# Reshaping a minibinder for an mRNA interferase

The surface this minibinder covers is a patch of strands and neighbouring loops, mixing greasy, polar and positively charged side chains. It belongs to an mRNA interferase from Gammaproteobacteria.

Target sequence: MAYKRGGIYLANFNPSKGTEAGKIRPCVVMQSDLLNEAGHPSTTVLPLTTQLIDDAAPLRYRINSRDNLKTDSDIMLDQTRTIDNQRIKGNILTSLSNAEIIEVEMLWQTVLGFD

Starting binder, 72 residues: DLADRLIDKARKEYLKDFAENGVSKEGLREYGRFVKEVAEEAGDPELFEDYILYFNFEVSDRFGDVSLEDIV

Co-folded model of the target and the binder:
């Protein structure tokens, strides 16, 4: 199964250290499709949360519910994770549009210090 | 699709109940059994897993951690 850049999937972020579980949550795949199509065994992702914060750019990007993403969510640009592919569960929930991918990239570059 | 509508309706009802009255293990199990029954009638076992994982996310994110095993 090849994950697609901009695809949103459920993933298991457990275990976290201490008392806070990483828990199952949606994440957007940001890893290059070159690596995805080559079967790279891990995937770089950004998790989502339903605890929305308005006007929190570049830390949050709002995505409204659509398809199988049932609840408005924020993509957490400051929570980049690289996870083993076995952590990704279920079918794709939805995908970012090309315009949304560009916006997420711009915010992510800011968080990562590439601007 | 009738299965998706039934499960979506139940999801909203249980989330509302949990918001008003707190999360209950009985409510989690009731939702899990309902989804399992609908998925079996539809002949689609993946439907059960997808909805249970997503419900676990919604409940945990809003109300505090729940075990997937409580929804089973």
């Amino acid at each position: 199964m090849a994950y697609k850049r901009g695809g949103i999937y459920l993933a298991n972020f457990n275990p976290s250290k201490g008392t806070e579980a990483g828990k199952i949550r949606p994440c957007v795949v940001m890893q290059s499709d070159l690596l995805n199509e080559a079967g790279h065994p891990s995937t770089t992702v950004l998790p989502l949360t339903t605890q929305l914060i308005d006007d929190a750019a570049p830390l949050r990007y709002r995505i409204n519910s659509r398809d199988n993403l049932k609840t408005d969510s924020d993509i957490m640009l400051d929570q980049t994770r690289t996870i083993d592919n076995q952590r990704i569960k279920g079918n794709i929930l939805t995908s970012l549009s090309n315009a949304e991918i560009i916006e997420v990239e711009m915010l992510w570059q800011t968080v990562l210090g590439f601007d | 699709d009738l299965a998706d509508r039934l499960i979506d309706k139940a999801r909203k009802e249980y989330l509302k109940d949990f918001a008003e009255n707190g999360v209950s293990k009985e409510g989690l199990r009731e939702y899990g059994r309902f989804v399992k029954e609908v998925a079996e009638e539809a002949g689609d076992p993946e439907l059960f897993e997808d909805y249970i994982l997503y419900f676990n996310f919604e409940v945990s994110d809003r109300f505090g951690d729940v075990s997937l095993e409580d929804i089973v």

The binder meets the patch mainly with its third helix. Each mutant is made from, and compared with, the best design so far. All structures and binding effects here come from computation, not experiment.

## E46→Y + F57→I + D65→T

Binder E46 grazes target N91, F57 rests on target I24, R25, P26 and T50, and D65 forms a salt bridge with target K23. Is this mutant a predicted gain or loss for binding?

Result: Seemingly a loss, with no reliable bound structure. Isoleucine may cover less surface than the ring, and threonine lacks the charge for a salt bridge, but the effects cannot be separated.

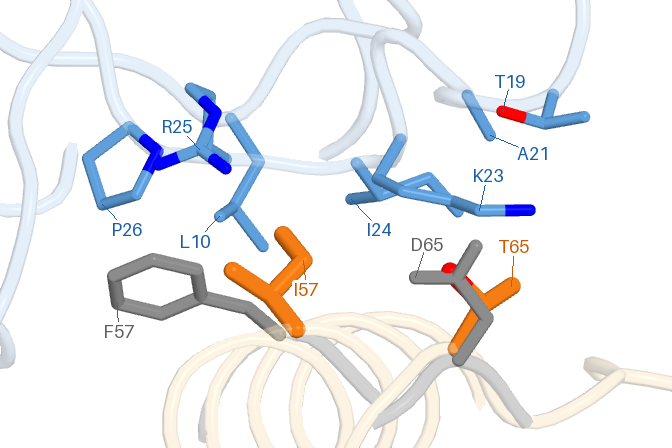
F57→I and D65→T laid onto the earlier pose near target K23, I24, R25 and P26, with old side chains gray, new ones orange and target residues blue. Each close-up shows one of several predicted models, with close polar atoms joined by dashes; only those that persist from model to model count as bonds in the text.

## L68→F

Binder L68, in a loop, only brushes target I24. Does phenylalanine cost anything in predicted binding?

Result: No cost; predicted binding holds. F68 makes no lasting target contact, so the position probably lies too far out to matter. L68 stays.

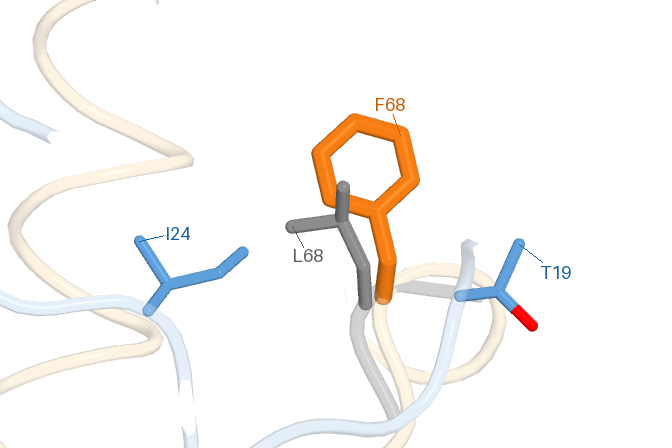
L68→F beside target T19 and I24.

## E46→Y + F57→Y + D65→E

Again binder E46 is at the edge of target N91, F57 lies on target I24, R25, P26 and T50, and D65 pairs with target K23. With these replacements, is binding predicted to drop?

Result: Yes, it is predicted to drop, and the binder's placement becomes uncertain. Although ring and charge survive, an added hydroxyl or longer acid may fit poorly. E46→Y, shared with the first mutant, could equally be responsible.

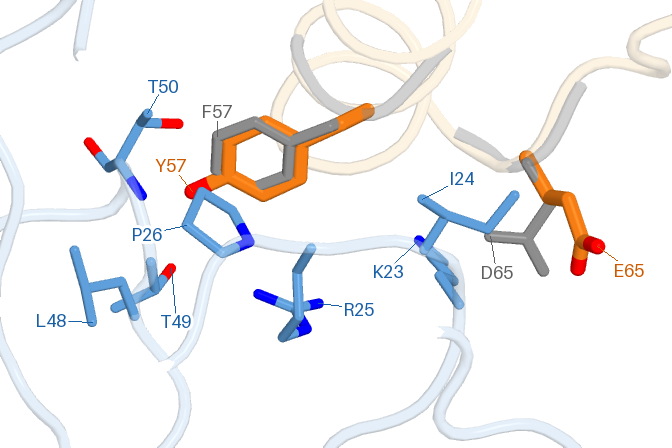
F57→Y and D65→E near target K23, I24, R25, P26 and T50.

## F57→H + R62→I

Binder F57 covers target I24, R25, P26 and T50, while R62 skims target T50 and T71. Would this pair be an expected gain or loss?

Result: Seemingly a loss in predicted binding, without a dependable pose. Histidine is smaller and more polar than phenylalanine, which may suit this packing site less well, though R62→I could contribute.

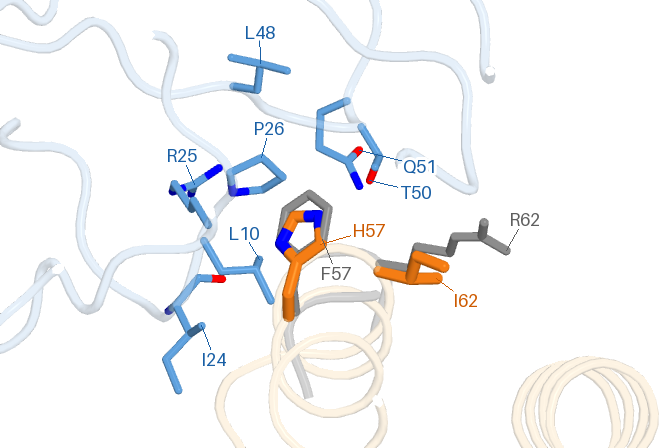
F57→H and R62→I near target I24, R25, P26, T50 and Q51.

## D50→E + R62→N

Binder D50 hydrogen-bonds to target N91, and R62 has only glancing contact with target T50 and T71. Do these substitutions cost any predicted binding?

Result: No, the mutant gains predicted binding and becomes the best design so far. E50 lies against target N68 and forms a salt bridge with target K70, while N62 hydrogen-bonds to target T50 and Q51. Binder E46 now bonds to target N91, and binder L53 settles on target L10 and I24. The longer acid and the compact amide each seem to find partners, so either or both may help.

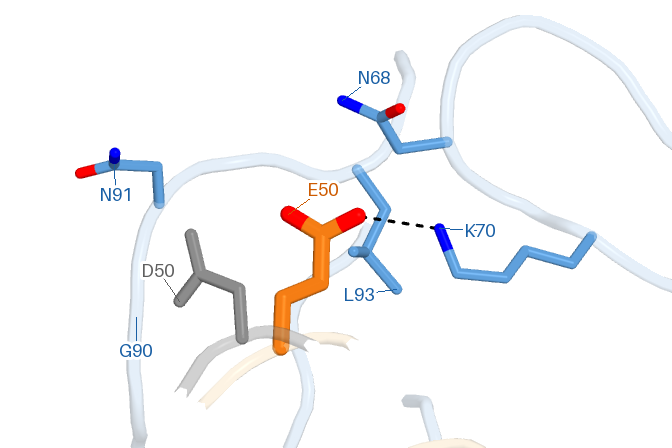
D50→E among target N68, K70, N91 and L93.

## D61→Y

Binder D61 forms a salt bridge with target R25 and hydrogen-bonds to target T49 and T50, including the T50 backbone. Its own backbone bonds to target Q51. With tyrosine here, is binding predicted to drop?

Result: Yes, it is predicted to drop sharply, and no convincing complex forms. A bulky, neutral ring probably cannot replace a carboxylate held between a positive charge and hydrogen-bond donors.

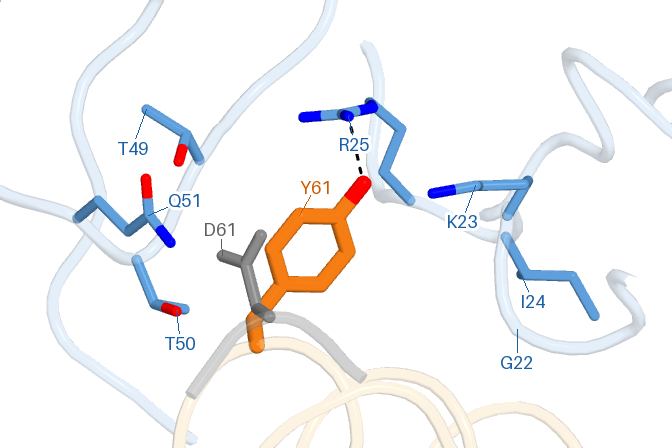
D61→Y near target R25, T49, T50 and Q51.

## E50→D + Y54→Q

Binder E50 contacts target N68 and K70. Y54 nestles against target L10, P26, L69 and K70 and hydrogen-bonds to the K70 backbone. Is this a computed gain or loss?

Result: Seemingly a large loss, with no trustworthy pose. The starting design docks with D50, so suspicion falls mainly on Y54→Q, whose amide offers little to the target's leucines.

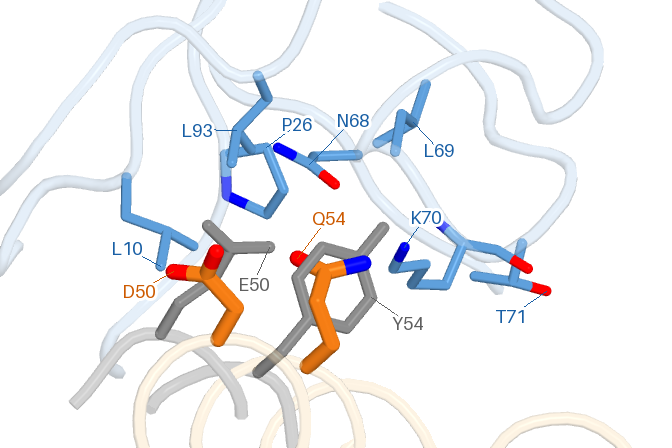
Y54→Q and E50→D near target L10, P26, N68, L69 and K70.

## E50→Y + N56→F + E69→S

Binder E50 leans on target N68 and pairs with target K70, N56 just reaches target I24, and E69 has no regular partner. Is there a cost in predicted binding?

Result: No, predicted binding improves, and all three substitutions are carried forward. Y50 hydrogen-bonds to the backbone of target N68 and lies against target N68, K70 and L93. F56 rests on target I24, while S69 stays clear. Binder Y54 gains a hydrogen bond to target T71, though binder Y51 leaves target K70 and binder L53 leaves target L10. The new rings plausibly bury enough greasy surface to outweigh the lost salt bridge, but neither is tested alone.

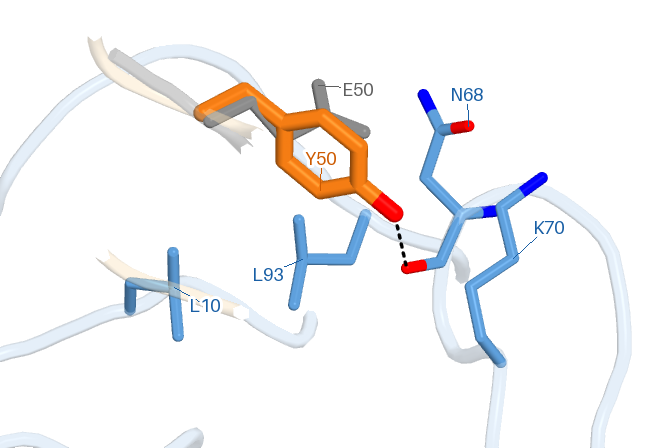
E50→Y among target L10, N68, K70 and L93.

## R11→D + E49→Q + Y54→I

Binder R11, on the first helix, lies against target K70, and E49 grazes target G90. Y54 contacts target L10, L69 and K70, with hydrogen bonds to target K70 and T71. Assuming all three change, is binding predicted to drop?

Result: Yes, it is predicted to fall steeply, and the pose is unresolved. Isoleucine is greasy but lacks tyrosine's reach and hydroxyl, a likely handicap. The other substitutions may share the blame.

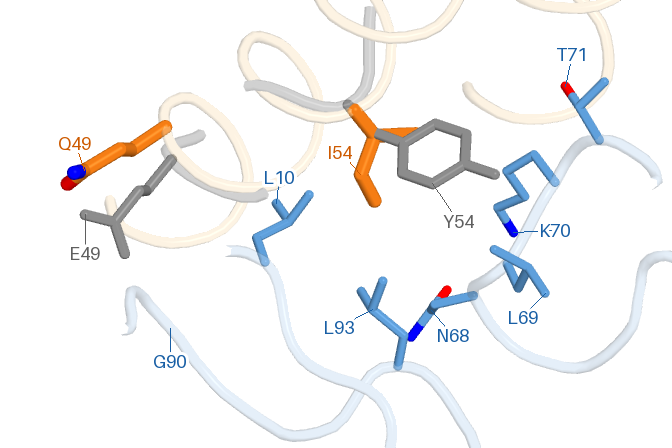
Y54→I and E49→Q near target L10, L69, K70, T71 and G90.

## S60→N

Binder S60 touches target K23 and hydrogen-bonds to it through the binder's backbone. Is asparagine an expected gain or loss?

Result: Seemingly neither; the prediction is a wash, and S60 stays. N60 hardly reaches target K23, suggesting that serine's contact adds little.

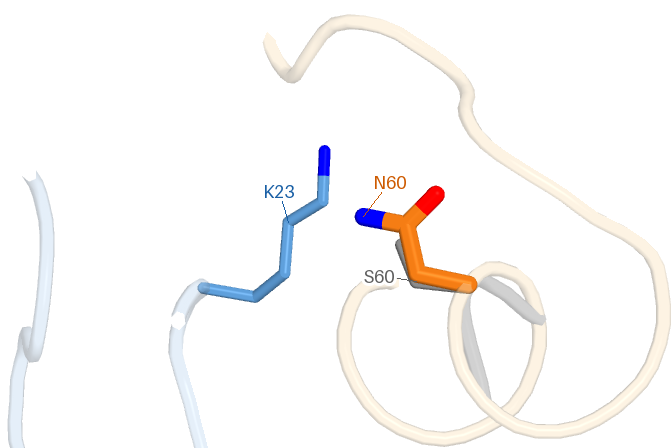
S60→N beside target K23.

## R11→K

Binder R11 rests against target K70. Does another positive side chain cost any predicted binding?

Result: Yes, much of the predicted binding is lost. K11 only skims target K70 and T71. Binder D4 gains a salt bridge to target K70, but binder Y54 loses its hydrogen bonds to target T71, and binder N62 its bond to target T50. Arginine's longer, flat-ended side chain may steady the target loop in a way that charge alone cannot.

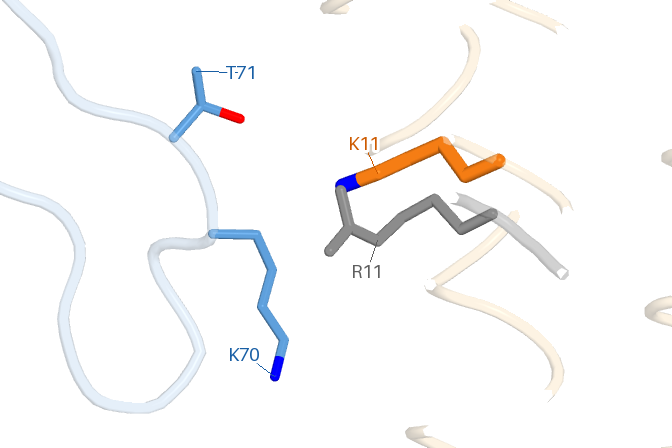
R11→K beside target K70 and T71.

## Y50→D + D61→E

Binder Y50 contacts target N68, K70 and L93, while D61 bonds to target R25, T49, T50 and Q51. With both replaced, is binding predicted to drop?

Result: Yes, it is predicted to drop greatly. E61 keeps the same bonds as aspartate, but D50 turns to hydrogen-bond with target N91. Binder Y54 picks up target L93, yet loses a bond to target T71, and binder N62 loses its bond to target T50. Removing the ring at 50 is the likelier cause, although the longer E61 might also shift the helix.

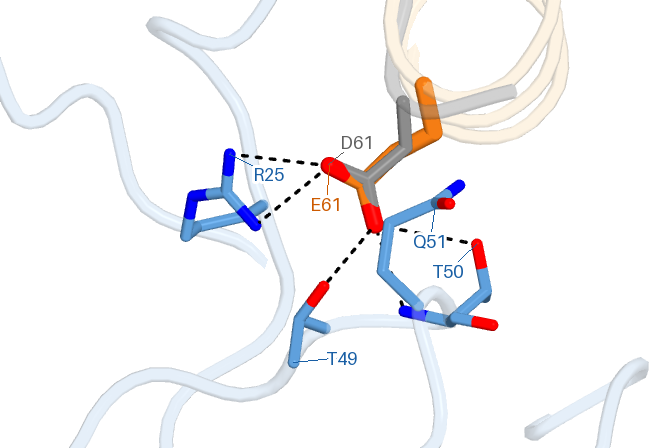
D61→E among target R25, T49, T50 and Q51.

## L53→F + S60→F + D61→K

Binder L53 lies on target I24 and K89, S60 meets target K23, and D61 links target R25, T49, T50 and Q51. Is this a predicted gain or loss?

Result: Seemingly a heavy loss, with no credible docking arrangement. Lysine puts a positive charge where target R25 had an acidic partner, so repulsion is plausible. The added rings may also crowd the interface.

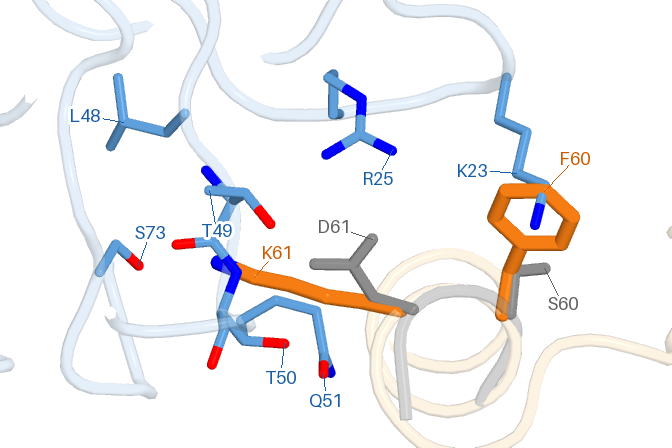
D61→K and S60→F laid onto the earlier pose near target K23, R25, T49, T50 and Q51.

## S60→T

Binder S60 sits against target K23, with a hydrogen bond from the binder's backbone. Does threonine cost any predicted binding?

Result: No, it gains predicted binding, and T60 joins the best design so far. It still rests on target K23, though the hydrogen bond is gone. The extra methyl may fit the lysine's hydrocarbon stem, but the contacts alone do not explain the gain.

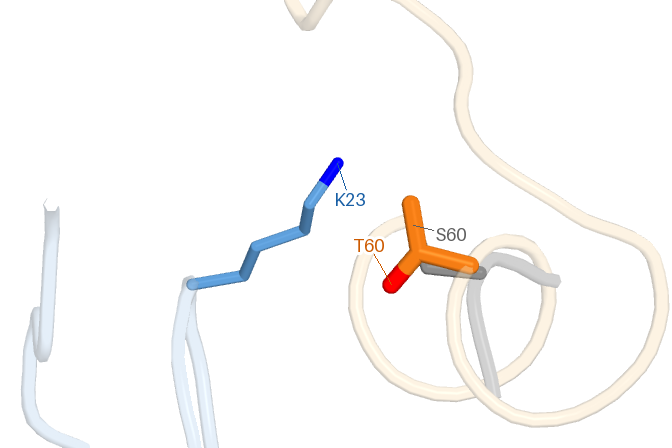
S60→T beside target K23.

## Y54→T + F56→W

Binder Y54 lies against target L10, L69 and K70 and bonds to target K70 and T71, while F56 covers target I24. Given these substitutions, is binding predicted to drop?

Result: Yes, a large drop is predicted, and the binder finds no reliable position. Threonine keeps a hydroxyl but is probably too short to fill tyrosine's place. Tryptophan's bulk could add to the problem.

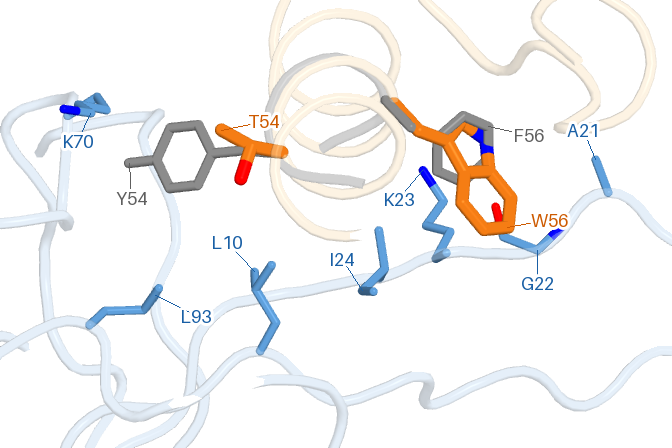
Y54→T and F56→W near target L10, K23, I24, K70 and L93.

## E26→S

Binder E26, on the second helix, has no persistent target contact. Is serine a computed gain or loss?

Result: Seemingly neither. S26 also stays away from the target, which likely explains the level prediction. E26 is kept.

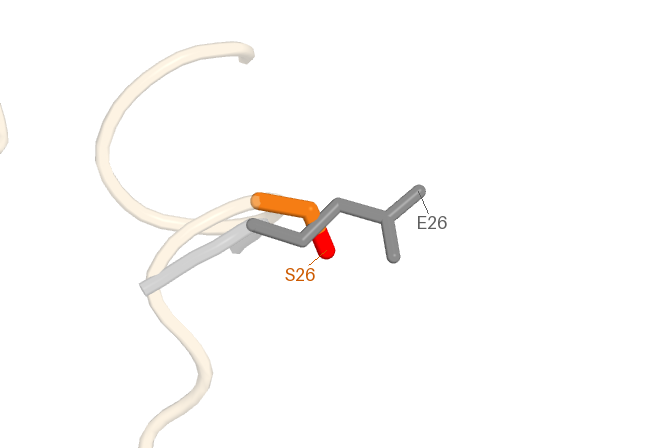
E26→S, with no target residue close enough to draw.

## E26→S + F48→Y + T60→N

Binder E26 and F48 make no steady contact with the target, while T60 rests on target K23. Does this combination cost any predicted binding?

Result: Yes, predicted binding is lost, so none of these is kept. S26 and Y48 remain off the interface, N60 merely brushes target G22, and binder D65 loses its salt bridge to target K23. E26→S is neutral alone, and asparagine earlier only matched serine at 60, so giving up threonine is the likely cause. An effect of F48→Y remains possible.

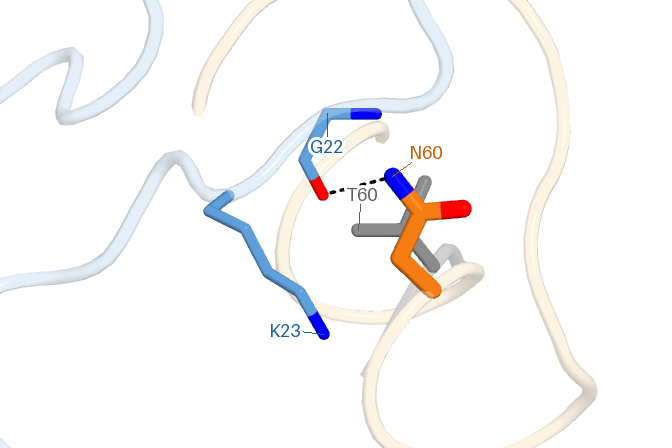
T60→N near target G22 and K23.

## What the target wants from a binder

The best design overall carries D50→Y + N56→F + S60→T + R62→N + E69→S. It is predicted to bind far better than the start, with a confidently modelled interface.

Final binder: DLADRLIDKARKEYLKDFAENGVSKEGLREYGRFVKEVAEEAGDPELFEYYILYFFFEVTDNFGDVSLSDIV

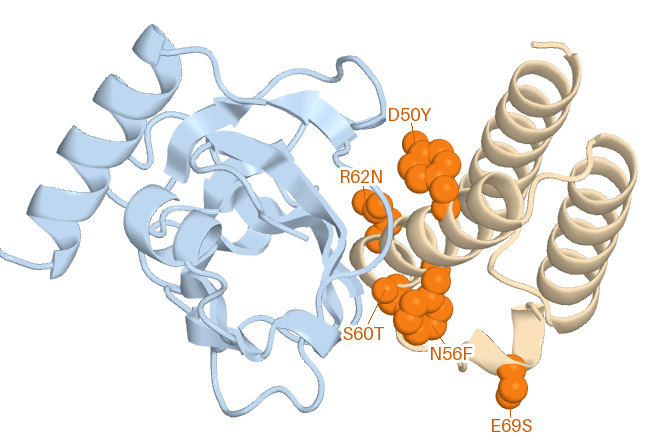
The whole final complex, with the target pale blue, the binder pale orange and side chains that differ from the start as orange spheres.

The predictions favor an aromatic face on the binder's third helix. Y54 combines packing near target L10 and L69 with hydrogen bonds to target K70 and T71, and F57 covers target I24, R25, P26 and T50. Every mutant replacing either fares worse, though always with other substitutions present. Binder Y50 extends this face toward target N68 and L93, and binder L53 and F56 cover target I24.

Beside that face, the predictions favor an acid at binder 61 for target R25, T49 and T50, and a small amide at 62 for target T50 and Q51. Threonine at 60 and aspartate at 65 suit target K23. Binder E46 and E58 bond to target N91 and T71 respectively, and arginine at 11 supports target K70.

The modelled outcomes argue against lysine at binder 11, a bulky or positive residue at 61, and smaller side chains at 54 or 57. The substitutions tried alone at binder 26 and 68, outside the main interface, offer no predicted benefit.